Antibody changes against a STAS/SEC14 domain-containing protein

The target is a STAS/SEC14 domain-containing protein from unclassified Roseateles, possibly one domain of it: MDWNQHGSFHLQWRGDVLVVRYEGVWNEVAARHLHRDAALLWARHPARWAMVGLFEAWEGATPETLKVWLDFFLDAVAHGLGAYAVAMPTALHASMAEGLRRETSKRVDRKDCADLADALQWLSELGYAS

The starting antibody Fv, with its heavy (H:) and light (L:) chains each numbered sequentially: VH: EVKLLESGGGLVKPGGSLKLSCTASGIKFEYSFMSWVRQIPEKRLEWVASISAVGSTYYPDSVAGRFTISRDNVRNILYLQMSSLRSEDTALYYCARDPSLIYWGQGTLVTVSS VL: DIVMTQAAFSNPVTLGTSASISCRSTKSLLDEDGENGFYWYLQKPGQSPQLLIYQLSERFSGVPNRFSSSGSGTDFTLRISRVEAEDVGVYYCAQDDNYRWTFGGGTKLEIK

A model of the two together, with the target as the first chain:
């Protein structure tokens, strides 16, 4: 039986930066779809690259979603991800993903940013063209 | 360059057991989502097991309880432990990298025959 | 389980003409917000499968633009314009339902 996806995303390359916009309340189905779709994008982009996570419209996630997001992130690191900029709308939203923040900070340059423009400026300082 | 190389196939009687290995290079194996897919000779592809980087495992009903996927992240080896083998398990067994099965090995042949 | 069905052979085609390969699923794979993954793979003689198309219609890296894919709900078509000799092989459709894969039986492309 197929499970309904809850939550949605948009993926877009901007030069060497993969921009991910998150929307809604997420379950693990959405996270599996994100991982599947993003992996196909970064497979075409074998050079060093960075990611921006935009959570302005994100409303939360199940615990199982966070496990799948970690699989997604580890696979991204395996394919050349070097930096990750994250824009959370509030401290409460940031606290929902604290465990994931700790795991990502161990593996790449990571920064909490105000918005996409702030994220892209920081990534430019690290050498990622957008 | 990603390289996946399967081994451990062979001839086995029904009810027997066999453990397949897949060595991986050119990837960060410990972060990889890995799968086994089998090809019934000259015909159909069938997914048989997957293991995520965080250790979650997935199986179809056809092999659940008989096959166990595992990994050695130090040696970069993916395993498939097969038990209670049946003639319909005869196939060429590939390891592949999920999601979307972009990278495949060359396969190792398992023949289950009386 | 979702069953993917293909005819075992395509109609033989003349080099330089177009070919179509059909795939049908027992369950709708595409809906407004949460679609199953849909893929086409090519297995050339003596080789492992290689990814051609993902997300219904997106070509994987290095796949020529003469390959295209379309479909709705339960019916899917791979089209190859200007077939070349290197296109010979077996074409598989596949779907991914939360990491649970099923594959079509494969369609062999033949050149006249």
């Amino acid at each position: 039986m197929d499970w309904n996806q809850h939550g949605s995303f948009h993926l877009q390359w901007r030069g060497d930066v993969l921009v991910v916009r998150y929307e809604g309340v997420w379950n693990e189905v959405a996270a599996r779809h994100l991982h599947r779709d993003a992996a196909l994008l970064w497979a075409r982009h074998p050079a060093r690259w960075a990611m921006v996570g935009l959570f302005e419209a994100w409303e939360g996630a199940t615990p199982e979603t966070l496990k799948v997001w970690l699989d997604f992130f580890l696979d991204a690191v395996a394919h050349g991800l070097g930096a990750y900029a994250v824009a959370m709308p509030t401290a409460l939203h940031a606290s929902m993903a604290e465990g994931l923040r700790r795991e990502t900070s161990k593996r790449v340059d990571r920064k909490d940013c105000a918005d996409l423009a702030d994220a892209l400026q920081w990534l430019s300082e690290l050498g990622y063209a957008s | 360059e990603v390289k996946l190389l399967e081994s451990g196939g062979g001839l086995v009687k029904p009810g027997g057991s066999l453990k397949l290995s897949c060595t991986a290079s050119g990837i960060k194996f410990e972060y990889s989502f890995m799968s086994w897919v089998r090809q019934i000779p000259e015909k159909r592809l069938e997914w048989v097991a997957s293991i995520s980087a965080v250790g979650s495992t997935y199986y179809p009903d056809s092999v659940a309880g008989r096959f166990t996927i595992s990994r050695d992240n130090v040696r970069n080896i993916l395993y498939l432990q097969m038990s209670s083998l049946r003639s319909e398990d005869t196939a060429l067994y590939y390891c592949a990298r999920d999601p979307s099965l972009i990278y495949w090995g060359q396969g190792t042949l398992v023949t289950v025959s009386s | 389980d979702i069953v993917m069905t293909q005819a075992a052979f395509s109609n033989p085609v003349t080099l330089g003409t177009s070919a179509s390969i059909s795939c049908r699923s027992t369950k709708s794979l595409l809906d407004e917000d949460g679609e199953n993954g849909f893929y086409w793979y090519l297995q050339k003689p003596g080789q492992s499968p290689q990814l051609l198309i993902y997300q219904l219609s997106e070509r994987f890296s290095g796949v020529p633009n003469r390959f295209s894919s379309s479909g709705s709900g339960t019916d899917f078509t791979l089209r190859i314009s200007r077939v070349e000799a290197e296109d010979v092989g077996v074409y598989y459709c596949a779907q991914d339902d939360n990491y649970r894969w099923t594959f079509g039986g494969g369609t062999k492309l033949e050149i006249k």

Every structure here is a computer model, and every effect on binding is predicted from those models, not measured.

1. We begin with H:K28A. H:Lys28, in CDR-H1, rests against the target's Ala78 (target residues carry no prefix). Probably, H:K28A leaves the binder holding the target about as tightly, so we keep the parent sequence. Alanine still reaches Ala78, which suggests that lysine's length and charge add little here.

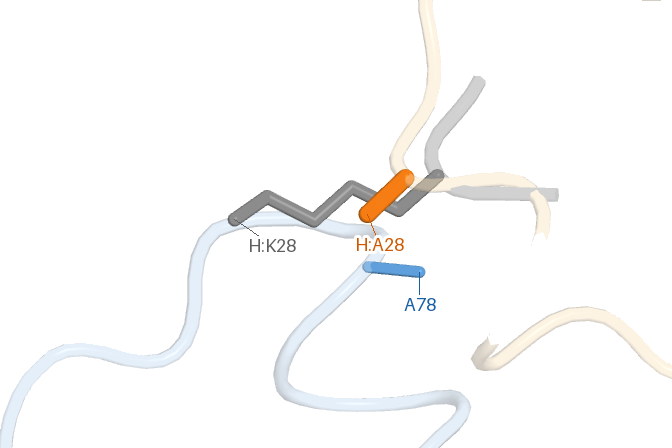
H:K28A beside the target's Ala78, with the old side chain in gray, the new one in orange and target residues in blue. In every panel, a dashed line is a polar contact in that particular model; the text counts only contacts that most of the models share.

2. Next comes H:Y31L/L:G34D. In CDR-H1, H:Tyr31 lies against Leu74, Val77 and Ala78 and hydrogen-bonds to Arg107; in CDR-L1, L:Gly34 grazes Gln5 and His33. This mutant is predicted to be a better binder, and it becomes the parent sequence. H:Leu31 keeps Leu74 and Val77 and makes a backbone-to-backbone hydrogen bond with Asp75, while L:Asp34 meets Asn4. Nearby, H:Ala53 settles onto Leu74. Leucine may suit this nonpolar stretch of helix, but we cannot divide the credit between the changes.

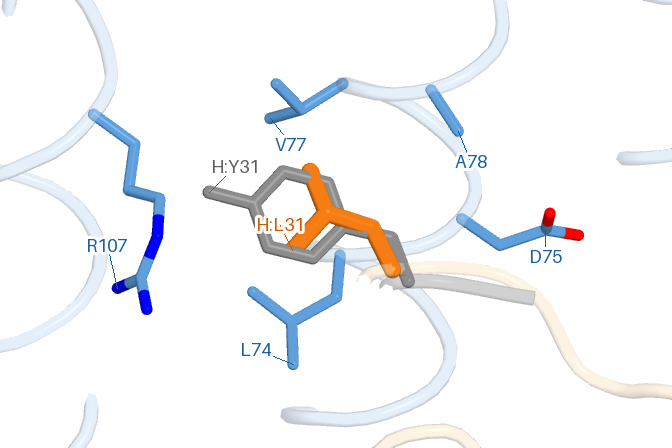
H:Y31L with the target's Leu74, Asp75, Val77, Ala78 and Arg107.

3. Now take L:D33E, in CDR-L1, where the aspartate's backbone hydrogen-bonds to the backbone of Gln5. Here's the takeaway: predicted binding holds steady, and the parent sequence stays. The glutamate only brushes Gln5. It keeps the charge and adds reach, but apparently finds no useful partner in this setting.

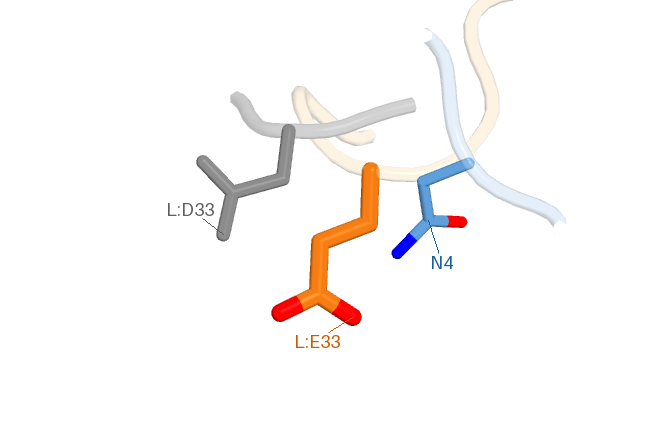
L:D33E near the target's Asn4.

4. Consider L:F60Y. L:Phe60, in CDR-L2, sits against Leu40 and Arg44. Probably, this change leaves the binder gripping far less tightly, and we set it aside. The model finds no reliable bound arrangement, so we have no new contacts to read. Tyrosine adds only a hydroxyl; perhaps that group lacks room or a partner.

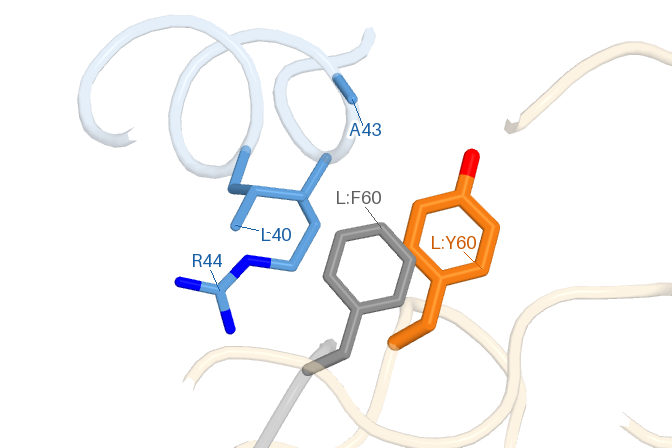
L:F60Y with the target's Leu40, Ala43 and Arg44.

5. We turn to H:S52A/L:E35L. H:Ser52, in CDR-H2, hydrogen-bonds to Asp71, while L:Glu35, in CDR-L1, lightly touches His33 and Arg36. The mutant is predicted to be a far worse binder than the parent sequence, and we drop it. Again, no trustworthy placement emerges. Alanine lacks the hydroxyl that serves Asp71, a plausible cost, though this pair alone cannot tell us which change matters.

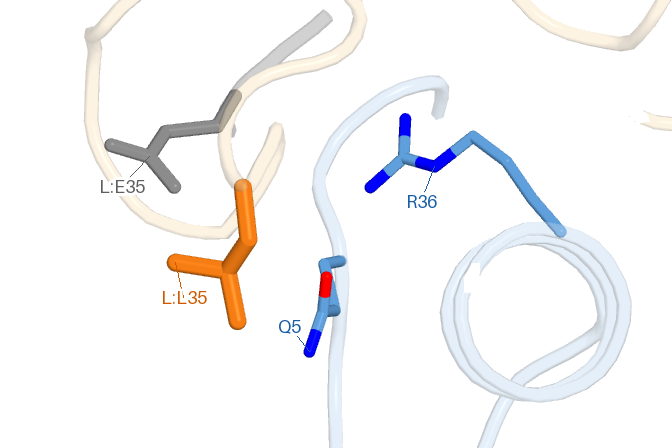
L:E35L, laid onto the earlier design's pose, with the target's Gln5 and Arg36.

6. Next is H:S100T/L:E35L. H:Ser100, in CDR-H3, hydrogen-bonds to the backbone of Arg36 and lies against Leu40; L:Glu35 has its light touch on His33 and Arg36. The takeaway is that predicted binding improves, and we carry both changes forward. H:Thr100 packs against Arg36 and Leu40, L:Leu35 has no lasting contact, and H:Arg97 loses its salt bridge to Asp75 but leans on His79. Threonine's extra methyl may fit this helix face, although neither change is tested alone. Since L:Leu35 is tolerated here, suspicion in mutant 5 falls on H:S52A.

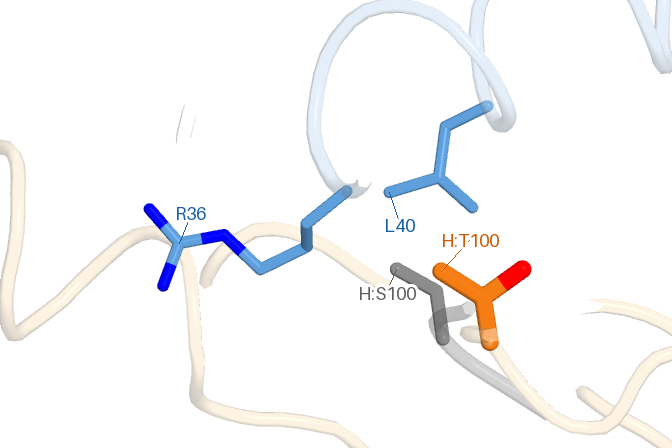
H:S100T with the target's Arg36 and Leu40.

7. We return to L:D33E, on a parent sequence in which the backbone of L:Asp33 hydrogen-bonds to Arg36. Probably, the change leaves the binder holding the target more tightly, so we adopt it. Glutamate keeps that bond and also packs against Gln5. The same change was neutral in mutant 3, so its extra length seems to pay only once the loop sits differently.

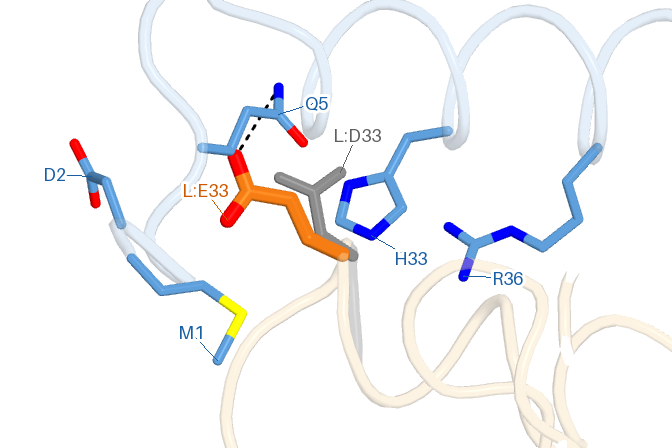
L:D33E with the target's Met1, Asp2, Gln5, His33 and Arg36.

8. Now we have H:K28A/L:Y54L. H:Lys28 touches Ala78, and the framework residue L:Tyr54 lies against Leu40 and Arg44, hydrogen-bonding to the latter. This mutant is predicted to bind better and becomes the parent sequence. Both new side chains keep the packing, though the tyrosine's hydrogen bond goes. L:Glu33 leaves Gln5 and forms a salt bridge with Arg36, while coming close to the like-charged Asp37, and L:Asn36 now packs against Asp37. The smaller leucine may let the light chain settle better. H:K28A was neutral earlier, which points toward L:Y54L without isolating it.

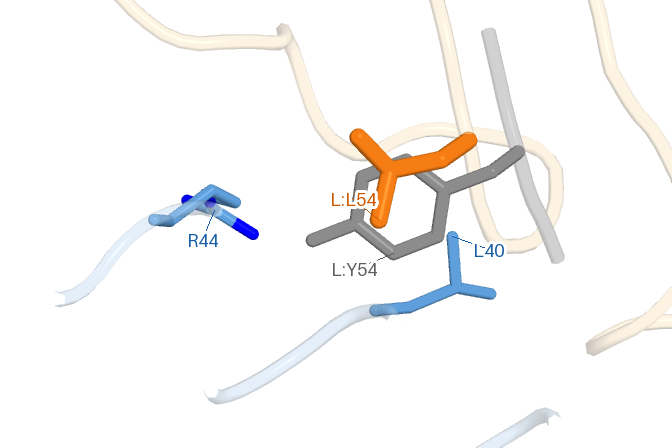
L:Y54L with the target's Leu40 and Arg44.

9. Take H:L31V/L:S61G. H:Leu31 covers Leu74, Val77 and Ala78, while L:Ser61, in CDR-L2, just reaches Arg44. The takeaway: predicted binding deteriorates sharply, and we keep the parent sequence. Valine no longer reaches Val77, and glycine makes no stable contact. The L:Glu33 salt bridge to Arg36 goes, as does the packing of L:Phe60 on Arg44. Valine may be too short, or glycine may loosen its loop; we cannot separate the two.

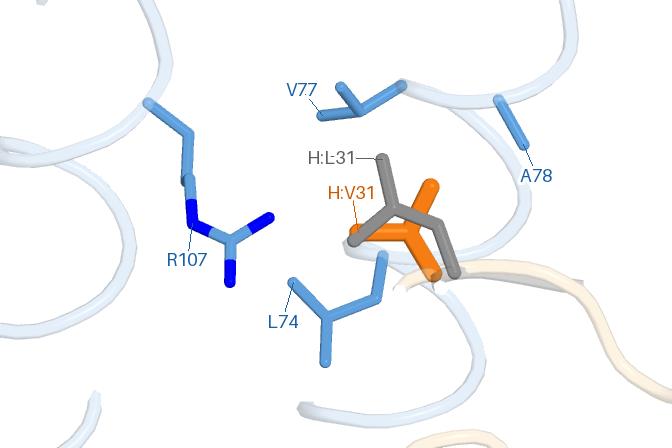
H:L31V with the target's Leu74, Val77, Ala78 and Arg107.

10. Next comes H:V54N/L:N36S. In CDR-H2, H:Val54 packs against Lys67, Leu70 and Asp71, with its backbone bonded to Asp71. In CDR-L1, L:Asn36 contacts and hydrogen-bonds to Asp37. Probably, the pair leaves the binder attached far less tightly, so it is not kept. H:Asn54 adds hydrogen bonds to Asp71 and the Lys67 backbone but loses Leu70, and L:Ser36 gives up Asp37, only skimming Leu40. The whole antibody shifts, breaking bonds from CDR-H3 to Ala78 and His79. The new polar contacts apparently cannot offset the losses, for which either change could be responsible.

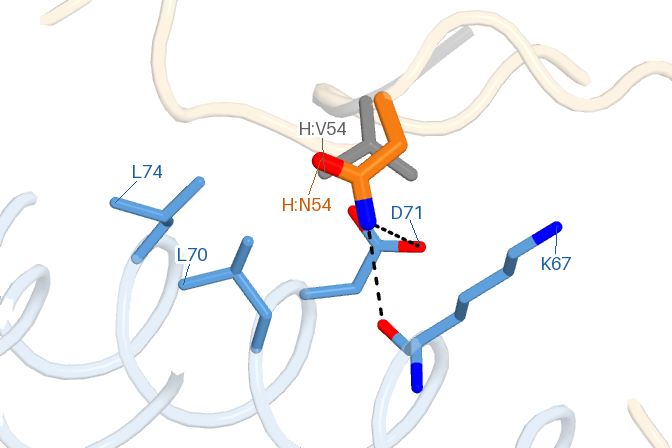
H:V54N with the target's Lys67, Leu70, Asp71 and Leu74.

11. In H:P99N/H:I102F, both changes lie in CDR-H3. H:Pro99 rests on His35, and H:Ile102 is at the edge of contact with Ala43. The mutant is predicted to be a far worse binder, and the parent sequence stands. No dependable complex emerges. Losing proline's rigidity or adding a bulky ring could each distort this short loop, but there are no contacts to tell us.

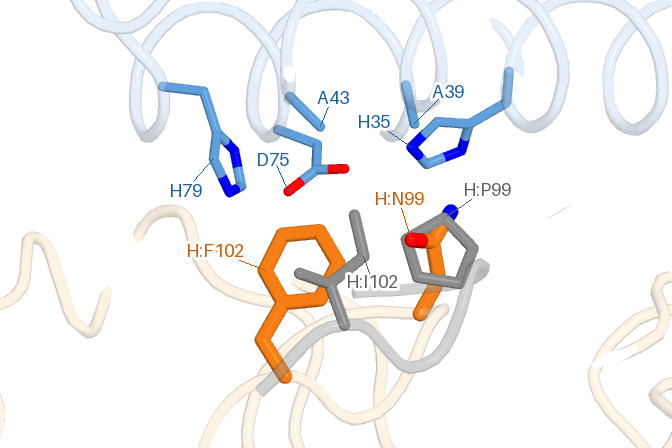
H:P99N/H:I102F with the target's His35, Ala39, Ala43, Asp75 and His79.

12. Consider L:D97L, in CDR-L3. The aspartate hydrogen-bonds to His33 but sits near Asp2, a like charge. Here's the takeaway: predicted binding falls steeply, and we discard the change. Leucine packs against His33 but cannot hydrogen-bond to it. L:Leu35 picks up Asp37 and Leu41, while H:Arg97 and H:Asp98 lose their hydrogen bonds to His79. The bond to His33 may help position the whole antibody, and seems worth more than relief from the repulsion.

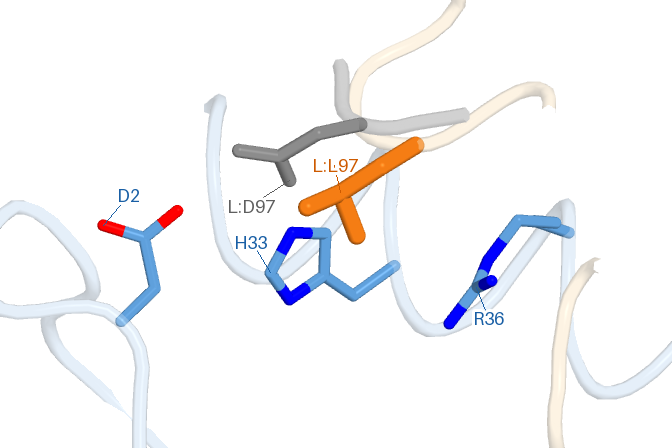
L:D97L with the target's Asp2, His33 and Arg36.

13. Now take L:Y39G. L:Tyr39, in CDR-L1, lies against Leu40. Probably, the change leaves the binder holding on about as tightly, and we stay with the parent sequence. Glycine makes no lasting contact, H:Thr100 loses Leu40, and L:Glu33 loses its salt bridge to Arg36. Meanwhile H:Phe33 gains His35, H:Pro99 gains Ala39, and L:Glu33 regains Gln5. Those gains may compensate for the missing ring.

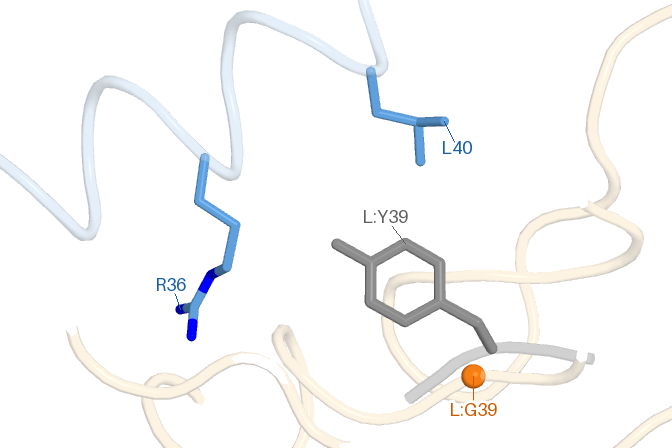
L:Y39G with the target's Arg36 and Leu40.

14. We turn to H:V54Y, replacing the valine that sits against Lys67, Leu70 and Asp71. This mutant is predicted to bind far worse than the parent sequence and is not kept. The model cannot place it with confidence. Tyrosine may simply be too large. Together with mutant 10, this suggests a site for a compact, nonpolar side chain.

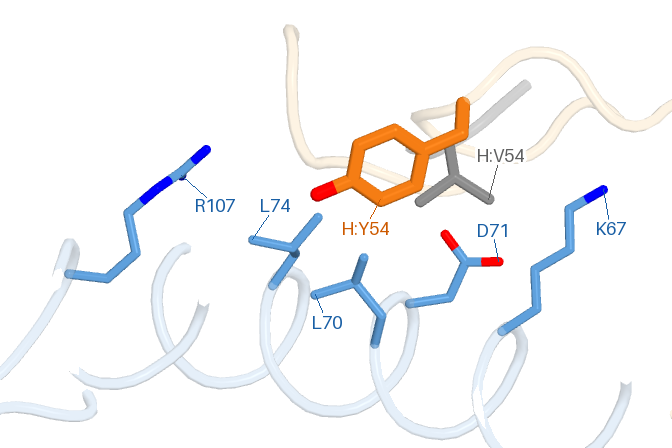
H:V54Y, laid onto the earlier design's pose, with the target's Lys67, Leu70, Asp71, Leu74 and Arg107.

15. Next is L:F60I/L:D97E. L:Phe60 now lies against Ala43 and Arg44, and L:Asp97 bonds to His33 near Asp2. The takeaway is that predicted binding deteriorates, so the parent sequence remains. Isoleucine makes no consistent contact, and glutamate loses His33 while staying near Asp2. H:Asp98 gains a salt bridge to Arg36 but loses its bond to His79. Either change could be costly, and both losses fit the earlier mutants at these positions.

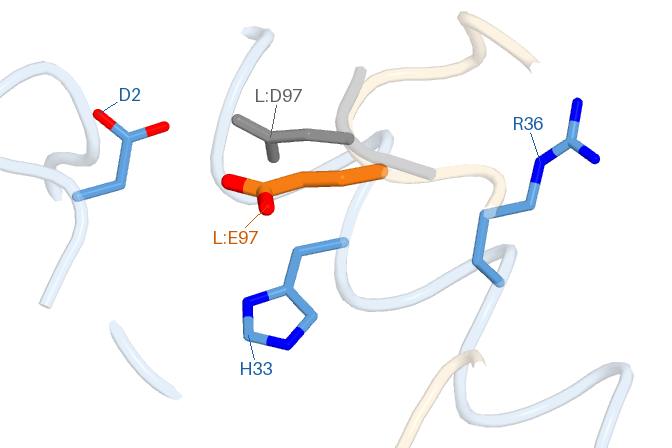
L:D97E with the target's Asp2, His33 and Arg36.

The best design overall is mutant 8, predicted to bind far better than the start, with a confidently modelled interface. It carries H:K28A/H:Y31L/H:S100T and L:D33E/L:G34D/L:E35L/L:Y54L.

Its sequence is: VH: EVKLLESGGGLVKPGGSLKLSCTASGIAFELSFMSWVRQIPEKRLEWVASISAVGSTYYPDSVAGRFTISRDNVRNILYLQMSSLRSEDTALYYCARDPTLIYWGQGTLVTVSS VL: DIVMTQAAFSNPVTLGTSASISCRSTKSLLDEEDLNGFYWYLQKPGQSPQLLILQLSERFSGVPNRFSSSGSGTDFTLRISRVEAEDVGVYYCAQDDNYRWTFGGGTKLEIK

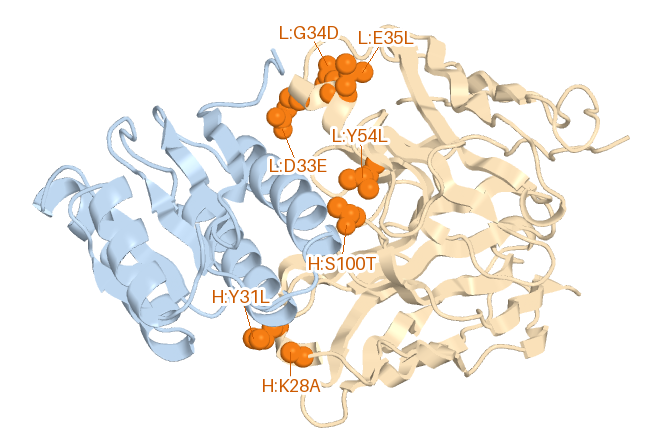
The final complex, with the target in pale blue, the binder in pale orange and side chains that differ from the start as orange spheres.

So what does this target want? Along the helix from Lys67 to His79, the predictions favor moderately sized nonpolar side chains: H:Leu31 over Leu74, Val77 and Ala78, and H:Val54 against Leu70. They favor keeping the hydroxyl of H:Ser52 for Asp71, and the hydrogen bonds from H:Arg97 and H:Asp98 to His79. Alanine is enough at H:28.

Along the helix from Val29 to Arg44, the favored designs pack H:Pro99 against His35, H:Thr100 and L:Leu54 against Leu40, and L:Phe60 against Ala43 and Arg44. The polar part is met by L:Glu33 at Arg36, L:Asn36 at Asp37 and the short L:Asp97 at His33. The ring of L:Tyr39 appears dispensable.

The predictions argue most directly against tyrosine at H:54 or L:60 and leucine at L:97. With less certainty, since these changes come in pairs, they discourage shortening H:Leu31, making H:Val54 polar, removing the H:Ser52 hydroxyl, or replacing H:Pro99 and H:Ile102. Throughout, they favor a good fit to both helices over any single added hydrogen bond or salt bridge.